The target was an archaeal pyridoxamine 5'-phosphate oxidase-related FMN-binding protein, with this sequence: MSIDAIAESTAASMSEGQMRELLEAEGVGTLGLPTGDLPYLVPISFGFDGDATLYFVFLLFGAESRKETLVTEAGRGRFLVYRAESMYDWQSVSLTGRITAVEEGEWDELRSAMENAWHPNVFSSAHPTRGVRGYSFEIDEWTGLQQRDVGGN

The starting design was an 87-residue minibinder: MTEAERILREAARDNGGEILVYTADDSEYYTLDEALELLEEEGHITVEDEGKKYFLTREGAYVISENEDTATLHNEKRNESIIVLVD

A model of the two together, with the target as the first chain:
């Protein structure tokens, strides 16, 4: 069965344009990191620059940050963004990318990406400090699947 | 007066002139003047008052709700939330 036949009957691949539209529309995704054992998965708010970079924020309260170390030592990760209205109407984008700490000089890009309709502008006056860290997720690979069956159950 | 400044002043009043402040390394009590100075220098400050934890910025105040790996920062006036990583 060809990919075109699958698209007519059940599910189809998303174009890059469709994947970017989903990333622009959604504000929460799941970050995945390797740990050597079970994967670390966590839902987070993210910004998208409209091209190939996601941004997210880490807050530090008191104790030594072991989770931030996991992020920085991994260097790469997965990111899942999806919506699901029903079993017949859904979209899912799976990403692989490189994770890098955002320094003062890139903070304006993070702030701009986080200003979309899904994120309050909570960090507009904040900047990277010991207690507030930004990270970029630069997309290396992406795969999108969807099902858009009108009238289906 | 900003909402952050109002909350800092209320927190100081609620606790004898001192405010419990969370930094990246620890928590300490600050005077109101010290807390206001930190907010100006860093652009944000995390405090606790009457069992509520707040992330305060020059633009607004956010109530912090934590679970295992994340916190939700919620601004009650705008009914807006963001999910961030925490340690």
């Amino acid at each position: 069965m060809s990919i075109d036949a699958i698209a007519e009957s059940t599910a189809a691949s998303m174009s890059e344009g469709q994947m970017r539209e989903l990333l622009e529309a959604e504000g929460v995704g799941t970050l995945g990191l390797p740990t050597g054992d079970l994967p670390y998965l966590v839902p987070i708010s993210f910004g998208f620059d409209g091209d190939a970079t996601l941004y997210f924020v880490f807050l530090l309260f008191g104790a030594e940050s072991r989770k931030e170390t996991l992020v920085t030592e991994a260097g790469r990760g997965r990111f899942l963004v999806y919506r699901a209205e029903s079993m017949y109407d859904w979209q899912s984008v799976s990403l692989t990318g490189r994770i890098t700490a955002v320094e003062e000089g890139e903070w304006d890009e993070l702030r701009s990406a986080m200003e979309n309709a899904w994120h309050p502008n909570v960090f507009s006056s904040a900047h990277p400090t010991r207690g507030v860290r930004g990270y970029s997720f630069e997309i290396d690979e992406w795969t999108g699947l969807q099902q858009r069956d009108v009238g289906g159950n | 007066m900003t909402e952050a400044e109002r909350i800092l002043r209320e927190a100081a009043r609620d606790n004898g002139g001192e405010i419990l402040v969370y930094t990246a390394d620890d928590s300490e009590y600050y005077t109101l003047d010290e807390a206001l100075e930190l907010l100006e220098e860093e652009g944000h400050i995390t405090v606790e008052d009457e069992g509520k934890k707040y992330f305060l910025t020059r633009e607004g105040a956010y109530v912090i709700s934590e679970n295992e790996d994340t916190a939700t920062l919620h601004n009650e006036k705008r009914n807006e939330s963001i999910i961030v990583l925490v340690d």

The binder's last strand paired with the target's backbone at Ser45, Val57 and Leu59, laying binder residues 82 to 86 across a largely hydrophobic surface. Two target loops flanked this site, one carrying Phe61 and Gly62, the other Val122, Phe123, Ser125 and Arg130. Every structure and binding effect described here was predicted by computation, not measured.

## Trial 1: positions 24 and 87

Ala24Leu and Asp87Glu were predicted to be tolerated, without improving on the start. Leu24 touched target Leu60 and Arg130 as alanine had, but lost the backbone hydrogen bond to target Gly62. Glu87 kept the negative charge and the bonds to the backbone of target Arg66 and Lys67, so the longer side chains seemed to offer little new.

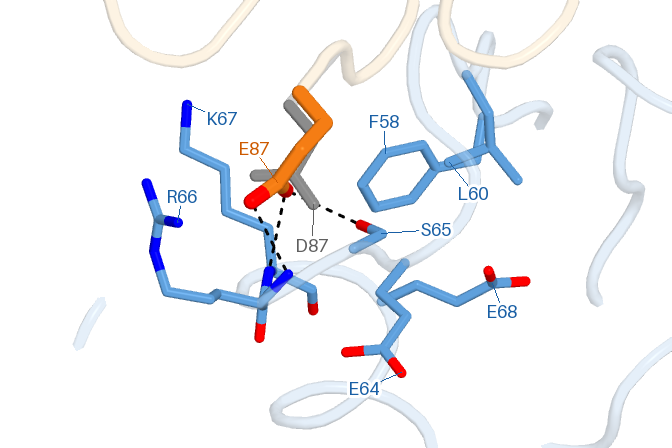
Asp87Glu, with the old side chain in gray, the new in orange, and target residues including Ser65, Arg66 and Lys67 in blue. Throughout, dashed lines are the polar contacts of just the one model drawn; some don't hold up in repeat predictions, and the text doesn't count them.

## Trial 2: positions 24 and 80

With Ala24Ile and Glu80Arg, the predicted effect was neutral. Ile24 kept the bond to target Gly62 and exchanged contact with target Leu60 for Gly131. Binder residue 80 lay against target Pro120 whether negative or positive, suggesting that charge mattered little there.

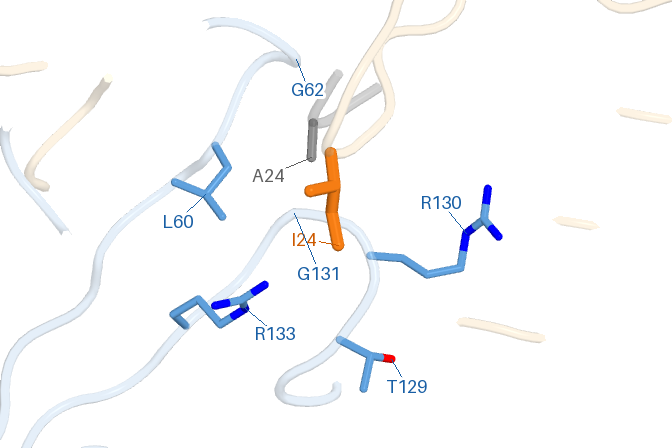
Ala24Ile beside target Leu60, Gly62, Arg130 and Gly131.

## Trial 3: positions 25 and 42

Asp25Glu and Glu42Ser left expected binding about the same. Glu25 preserved the salt bridge to target Arg130 and added a backbone bond to target Gly62. The shorter Ser42 gave up packing against target Thr129 but bonded through its backbone to target His127. These exchanges may have balanced out.

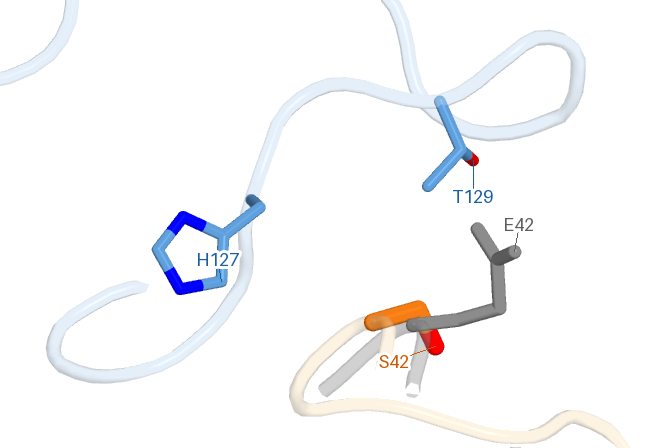
Glu42Ser with target His127 and Thr129.

## Trial 4: positions 41, 73 and 85

Glu41Ala, Leu73His and Leu85Val were together predicted to be severely damaging. No reliable complex emerged, leaving only the old contacts as a guide. Binder Glu41 had been peripheral, but Leu73 had touched target Leu59, and Leu85 had sat among target Val42, Ile44, Phe56 and Phe58. A polar histidine and a shorter valine could each have spoiled this hydrophobic packing.

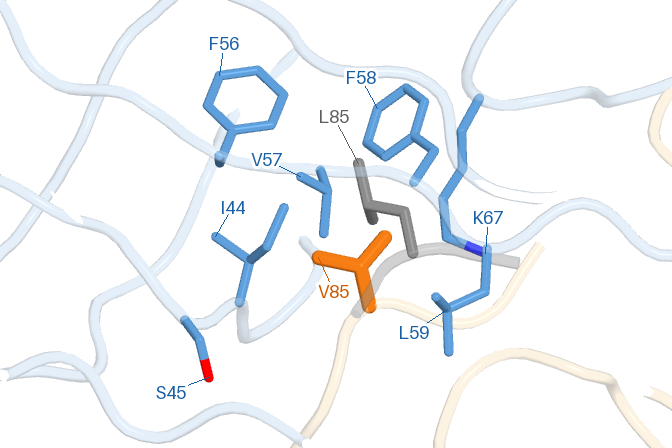
Leu85Val with target Ile44, Phe56, Phe58 and Leu59.

## Trial 5: positions 41, 83 and 85

The variant carrying Glu41Arg, Ile83Val and Leu85Phe was expected to be a far weaker binder. It too could not be placed with confidence. Binder Ile83 had rested on target Val28 and Ile44, which valine might reach less well. Both a smaller and a larger residue at binder position 85 had now accompanied large losses, suggesting a close fit for leucine, although neither was tested alone.

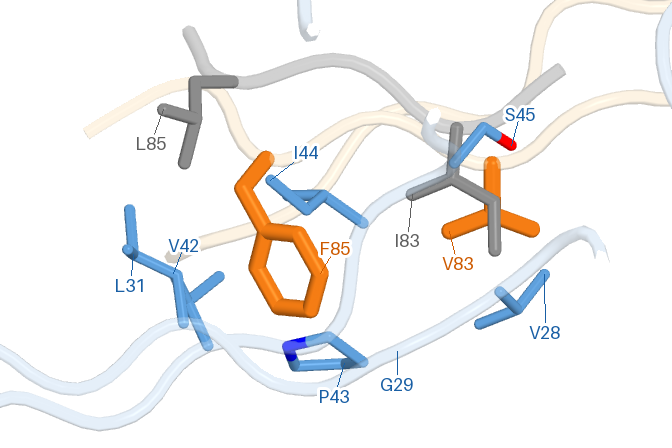
Leu85Phe and Ile83Val, laid onto the earlier design's pose, near target Val28, Val42 and Ile44.

## Trial 6: positions 25, 68 and 87

Asp25Asn, Glu68Leu and Asp87Gly were predicted to be tolerated, and the start remained the running best. Asn25 traded the salt bridge to target Arg130 for a backbone bond to target Gly62, while Leu68 lost touch with target Lys67. Gly87 shed the aspartate's contacts but bonded to the backbone of target Leu59. None of these three loop charges appeared essential.

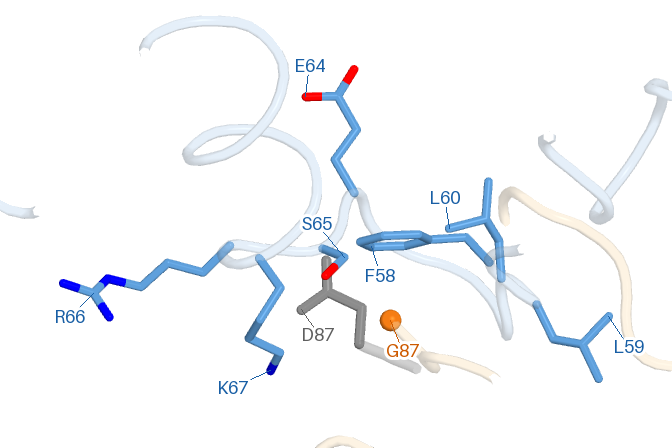
Asp87Gly with target Phe58, Leu59, Ser65 and Lys67.

## Trial 7: positions 22, 24 and 86

Tyr22Leu, Ala24Pro and Val86Ile were predicted to be advantageous, and all three entered the running best. In the binder's first strand, Leu22 reached target Phe61, whereas tyrosine had made no lasting contact. Ile86 met the same ring, as valine had. Pro24 lay against target Leu60, Arg130 and Gly131 and bonded to the backbone of target Ala63. Better hydrophobic cover for the ring and a loop stiffened by proline were both plausible explanations.

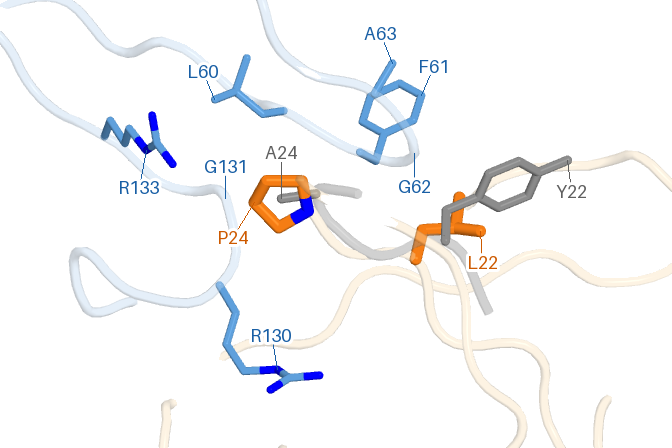
Ala24Pro and Tyr22Leu near target Leu60, Phe61, Ala63 and Arg130.

## Trial 8: positions 55, 68 and 78

Against the new running best, the predicted effect of Phe55Ala, Glu68Asp and Arg78Ile was negative. From the binder's fourth strand, Phe55 had spanned target Leu59, Phe123 and Val132, and alanine reached none of them. Asp68 made a backbone bond to target Lys67, and binder residue 78 stayed peripheral. Removing the aromatic ring from its hydrophobic patch was the likeliest cause.

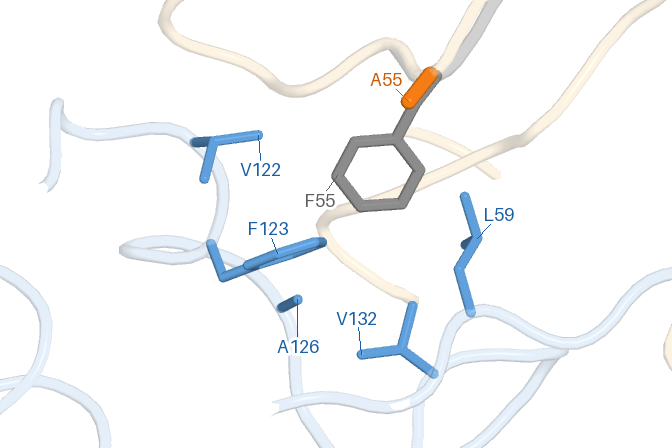
Phe55Ala with target Leu59, Phe123 and Val132.

## Trial 9: positions 46 and 87

Thr46Ile and Asp87Asn gave what was expected to be a far stronger binder, which became the running best. In the third strand, Ile46 offered target Phe61 a wholly nonpolar side chain in place of threonine. Binder Asp87 had contacted target Ser65 and Arg66, whereas Asn87 formed backbone bonds with target Leu59, Lys67 and Glu68, and its side chain bonded to the backbone of target Phe61. Unlike a carboxylate, an amide can donate hydrogen bonds, which may have helped seat the terminus. The two contributions were not separated.

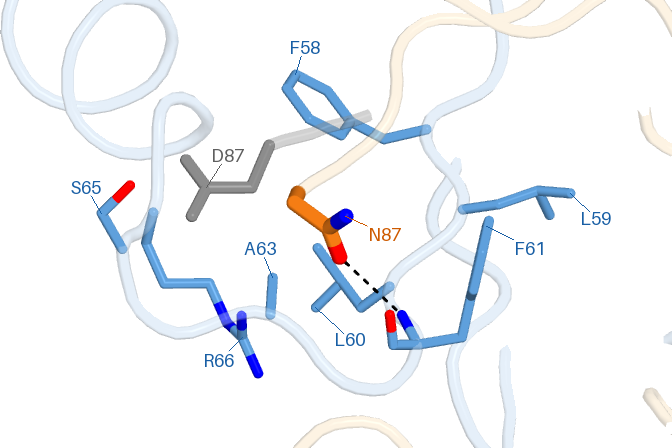
Asp87Asn with target Leu59, Phe61, Ala63 and Arg66.

## Trial 10: positions 24 and 59

For Pro24Ala with Glu59Asp, the predicted effect was strongly negative. Ala24 retained target Leu60 and Gly62 but lost proline's contacts with target Arg130 and Arg66. In another binder loop, the shorter Asp59 bonded to target Ser124 instead of Ser125, and binder Arg58 also lost its bond to that serine. The hold on both flanking loops may have loosened at once.

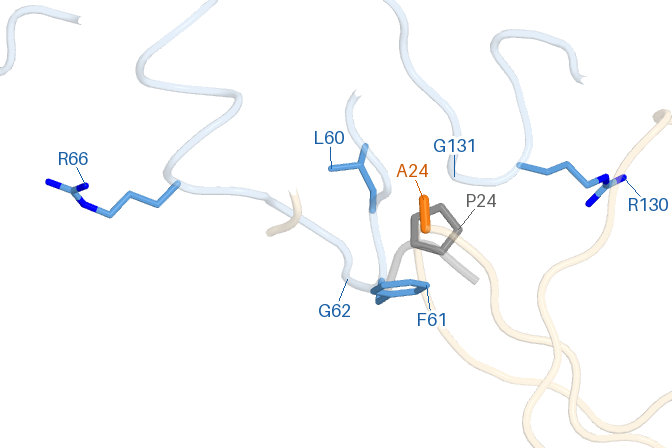
Pro24Ala with target Leu60, Gly62, Arg66 and Arg130.

## Trial 11: positions 22 and 81

Leu22Ala and Ser81Gly were predicted to be highly damaging. Ala22 no longer reached target Phe61, and neighbouring binder Thr23 lost its backbone bond to target Gly62. Binder residue 81 only grazed the target before and after, but glycine could have made the last strand too flexible, adding to the cost of the lost packing.

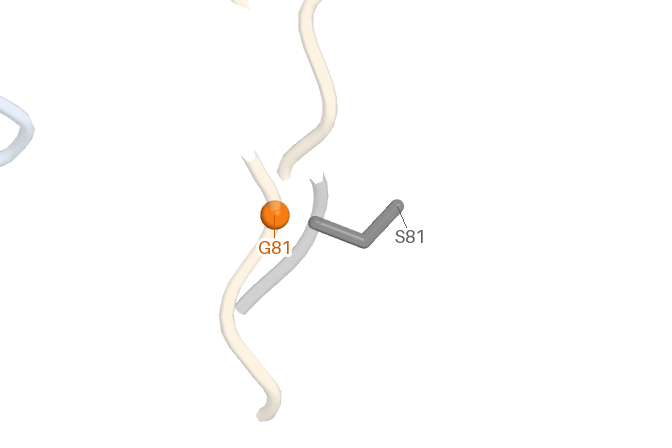
Ser81Gly, with no target residue near enough to be drawn.

## Trial 12: positions 66 and 83

With Glu66Leu and Ile83Val, the design was expected to be a much weaker binder. Leu66, in the fifth strand, still touched target Phe61. Val83 kept its bonds to target Ser45 and its packing against target Ile44, but no longer reached target Val28. That gap may have contributed, though such modest contact changes did not fully explain so large a loss.

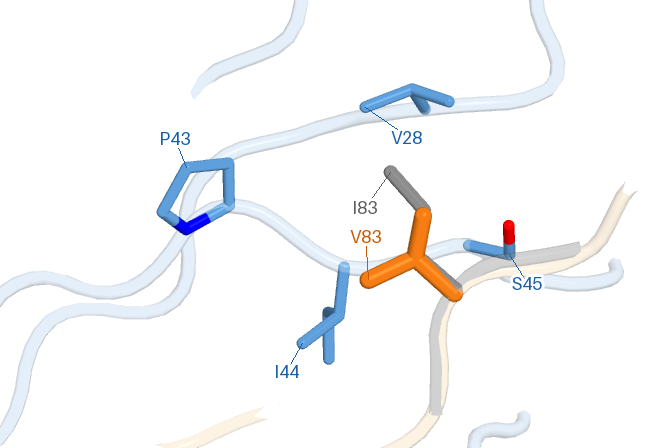
Ile83Val with target Val28, Ile44 and Ser45.

## Trial 13: positions 70 and 87

Thr70Trp and Asn87Phe had a large negative predicted effect. In the sixth strand, Trp70 settled against target Val42 and Pro43, which threonine had only brushed. Phe87, however, lost all of asparagine's hydrogen bonds and merely leaned on target Lys67, while binder Leu85 lost contact with target Phe56. The bulky ring probably displaced the terminus, although tryptophan may have shared the blame.

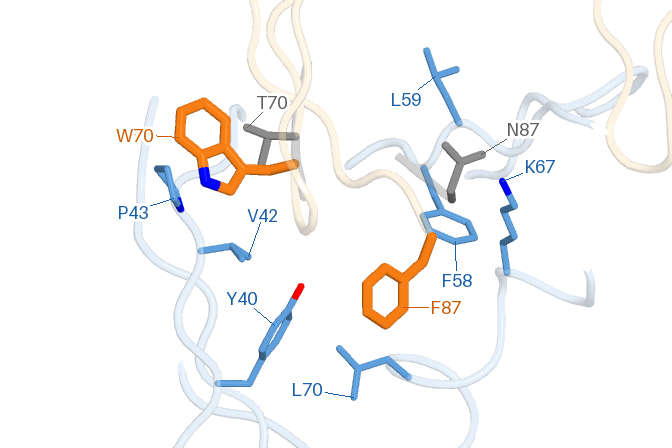
Asn87Phe and Thr70Trp near target Val42, Pro43, Leu59 and Lys67.

## Trial 14: positions 24 and 42

Pro24Lys and Glu42Asp were predicted to be damaging. Lys24 held only target Leu60, and neither it nor binder Thr23 bonded to target Gly62 any longer. In the second helix, Asp42 lost the bond to target Thr129 but gained backbone bonds to target His127 and a salt bridge to target Arg130. Those gains apparently did not offset the disturbed binder loop.

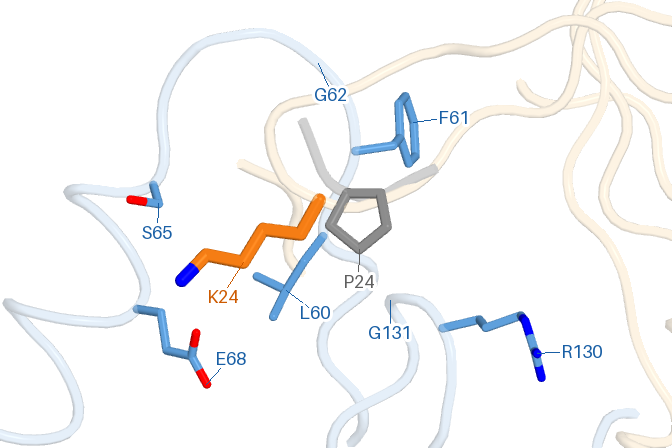
Pro24Lys with target Leu60, Gly62 and Arg130.

## Trial 15: positions 22 and 84

Leu22Ile with Val84Pro was expected to make a far weaker binder. No dependable bound arrangement was found. Binder Val84 had lain against target Val57 and Leu59, between residues that paired with the target's backbone. Proline lacks an amide hydrogen and fits poorly within strands, so it probably disrupted this pairing. Isoleucine might also have altered the contact between binder residue 22 and target Phe61.

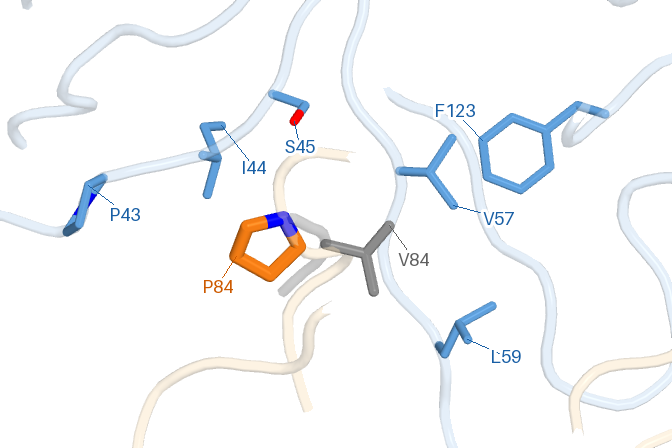
Val84Pro, laid onto the earlier design's pose, near target Ser45, Val57 and Leu59.

## Trial 16: positions 24, 63 and 79

The predicted effect of Pro24Ala, Val63Pro and Asn79Gly was negative. Ala24 kept only its packing against target Leu60, and binder Thr23 again lost its bond to target Gly62. Binder residues 63 and 79 made no stable target contact in either form, though proline and glycine might have unsettled their strands. Every replacement of Pro24 had accompanied a loss, but always alongside other substitutions.

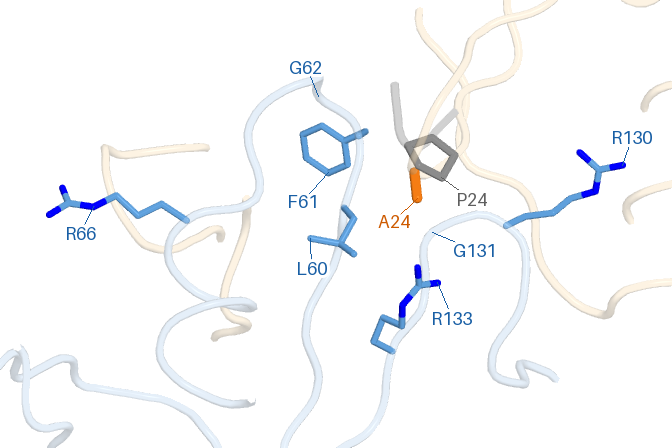
Pro24Ala beside target Leu60, Phe61, Gly62 and Arg130.

The best design overall came from trial 9 and carried Tyr22Leu, Ala24Pro, Thr46Ile, Val86Ile and Asp87Asn. Its interface was modelled with confidence, and it was expected to be a far stronger binder than the start. Its sequence was: MTEAERILREAARDNGGEILVLTPDDSEYYTLDEALELLEEEGHIIVEDEGKKYFLTREGAYVISENEDTATLHNEKRNESIIVLIN

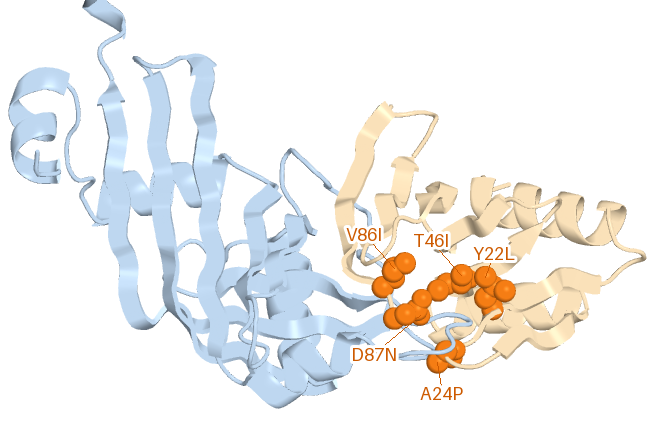
The final complex, with the target in pale blue, the binder in pale orange and side chains that differ from the start as orange spheres.

For this target, the predictions favored an intact last strand paired with the target's backbone, with binder Ile83, Val84 and Leu85 supplying closely fitted aliphatic side chains. They favored nonpolar residues at binder positions 22, 46 and 86 around target Phe61, and a large hydrophobic ring at binder position 55. In the binder's loops, the preferred residues were proline at 24, a glutamate at 59 long enough to reach target Ser125, and a small, hydrogen-bonding amide at 87. Charge at binder positions 25, 68 and 80 seemed to matter little.

The predictions disfavored proline or glycine introduced into the binder's strands, shorter side chains at 22, 55 or 83, a resized Leu85 and a bulky ring at 87. They also gave reason to keep binder Glu66 and Leu73. Because every trial combined substitutions, each preference for a single position remained an inference.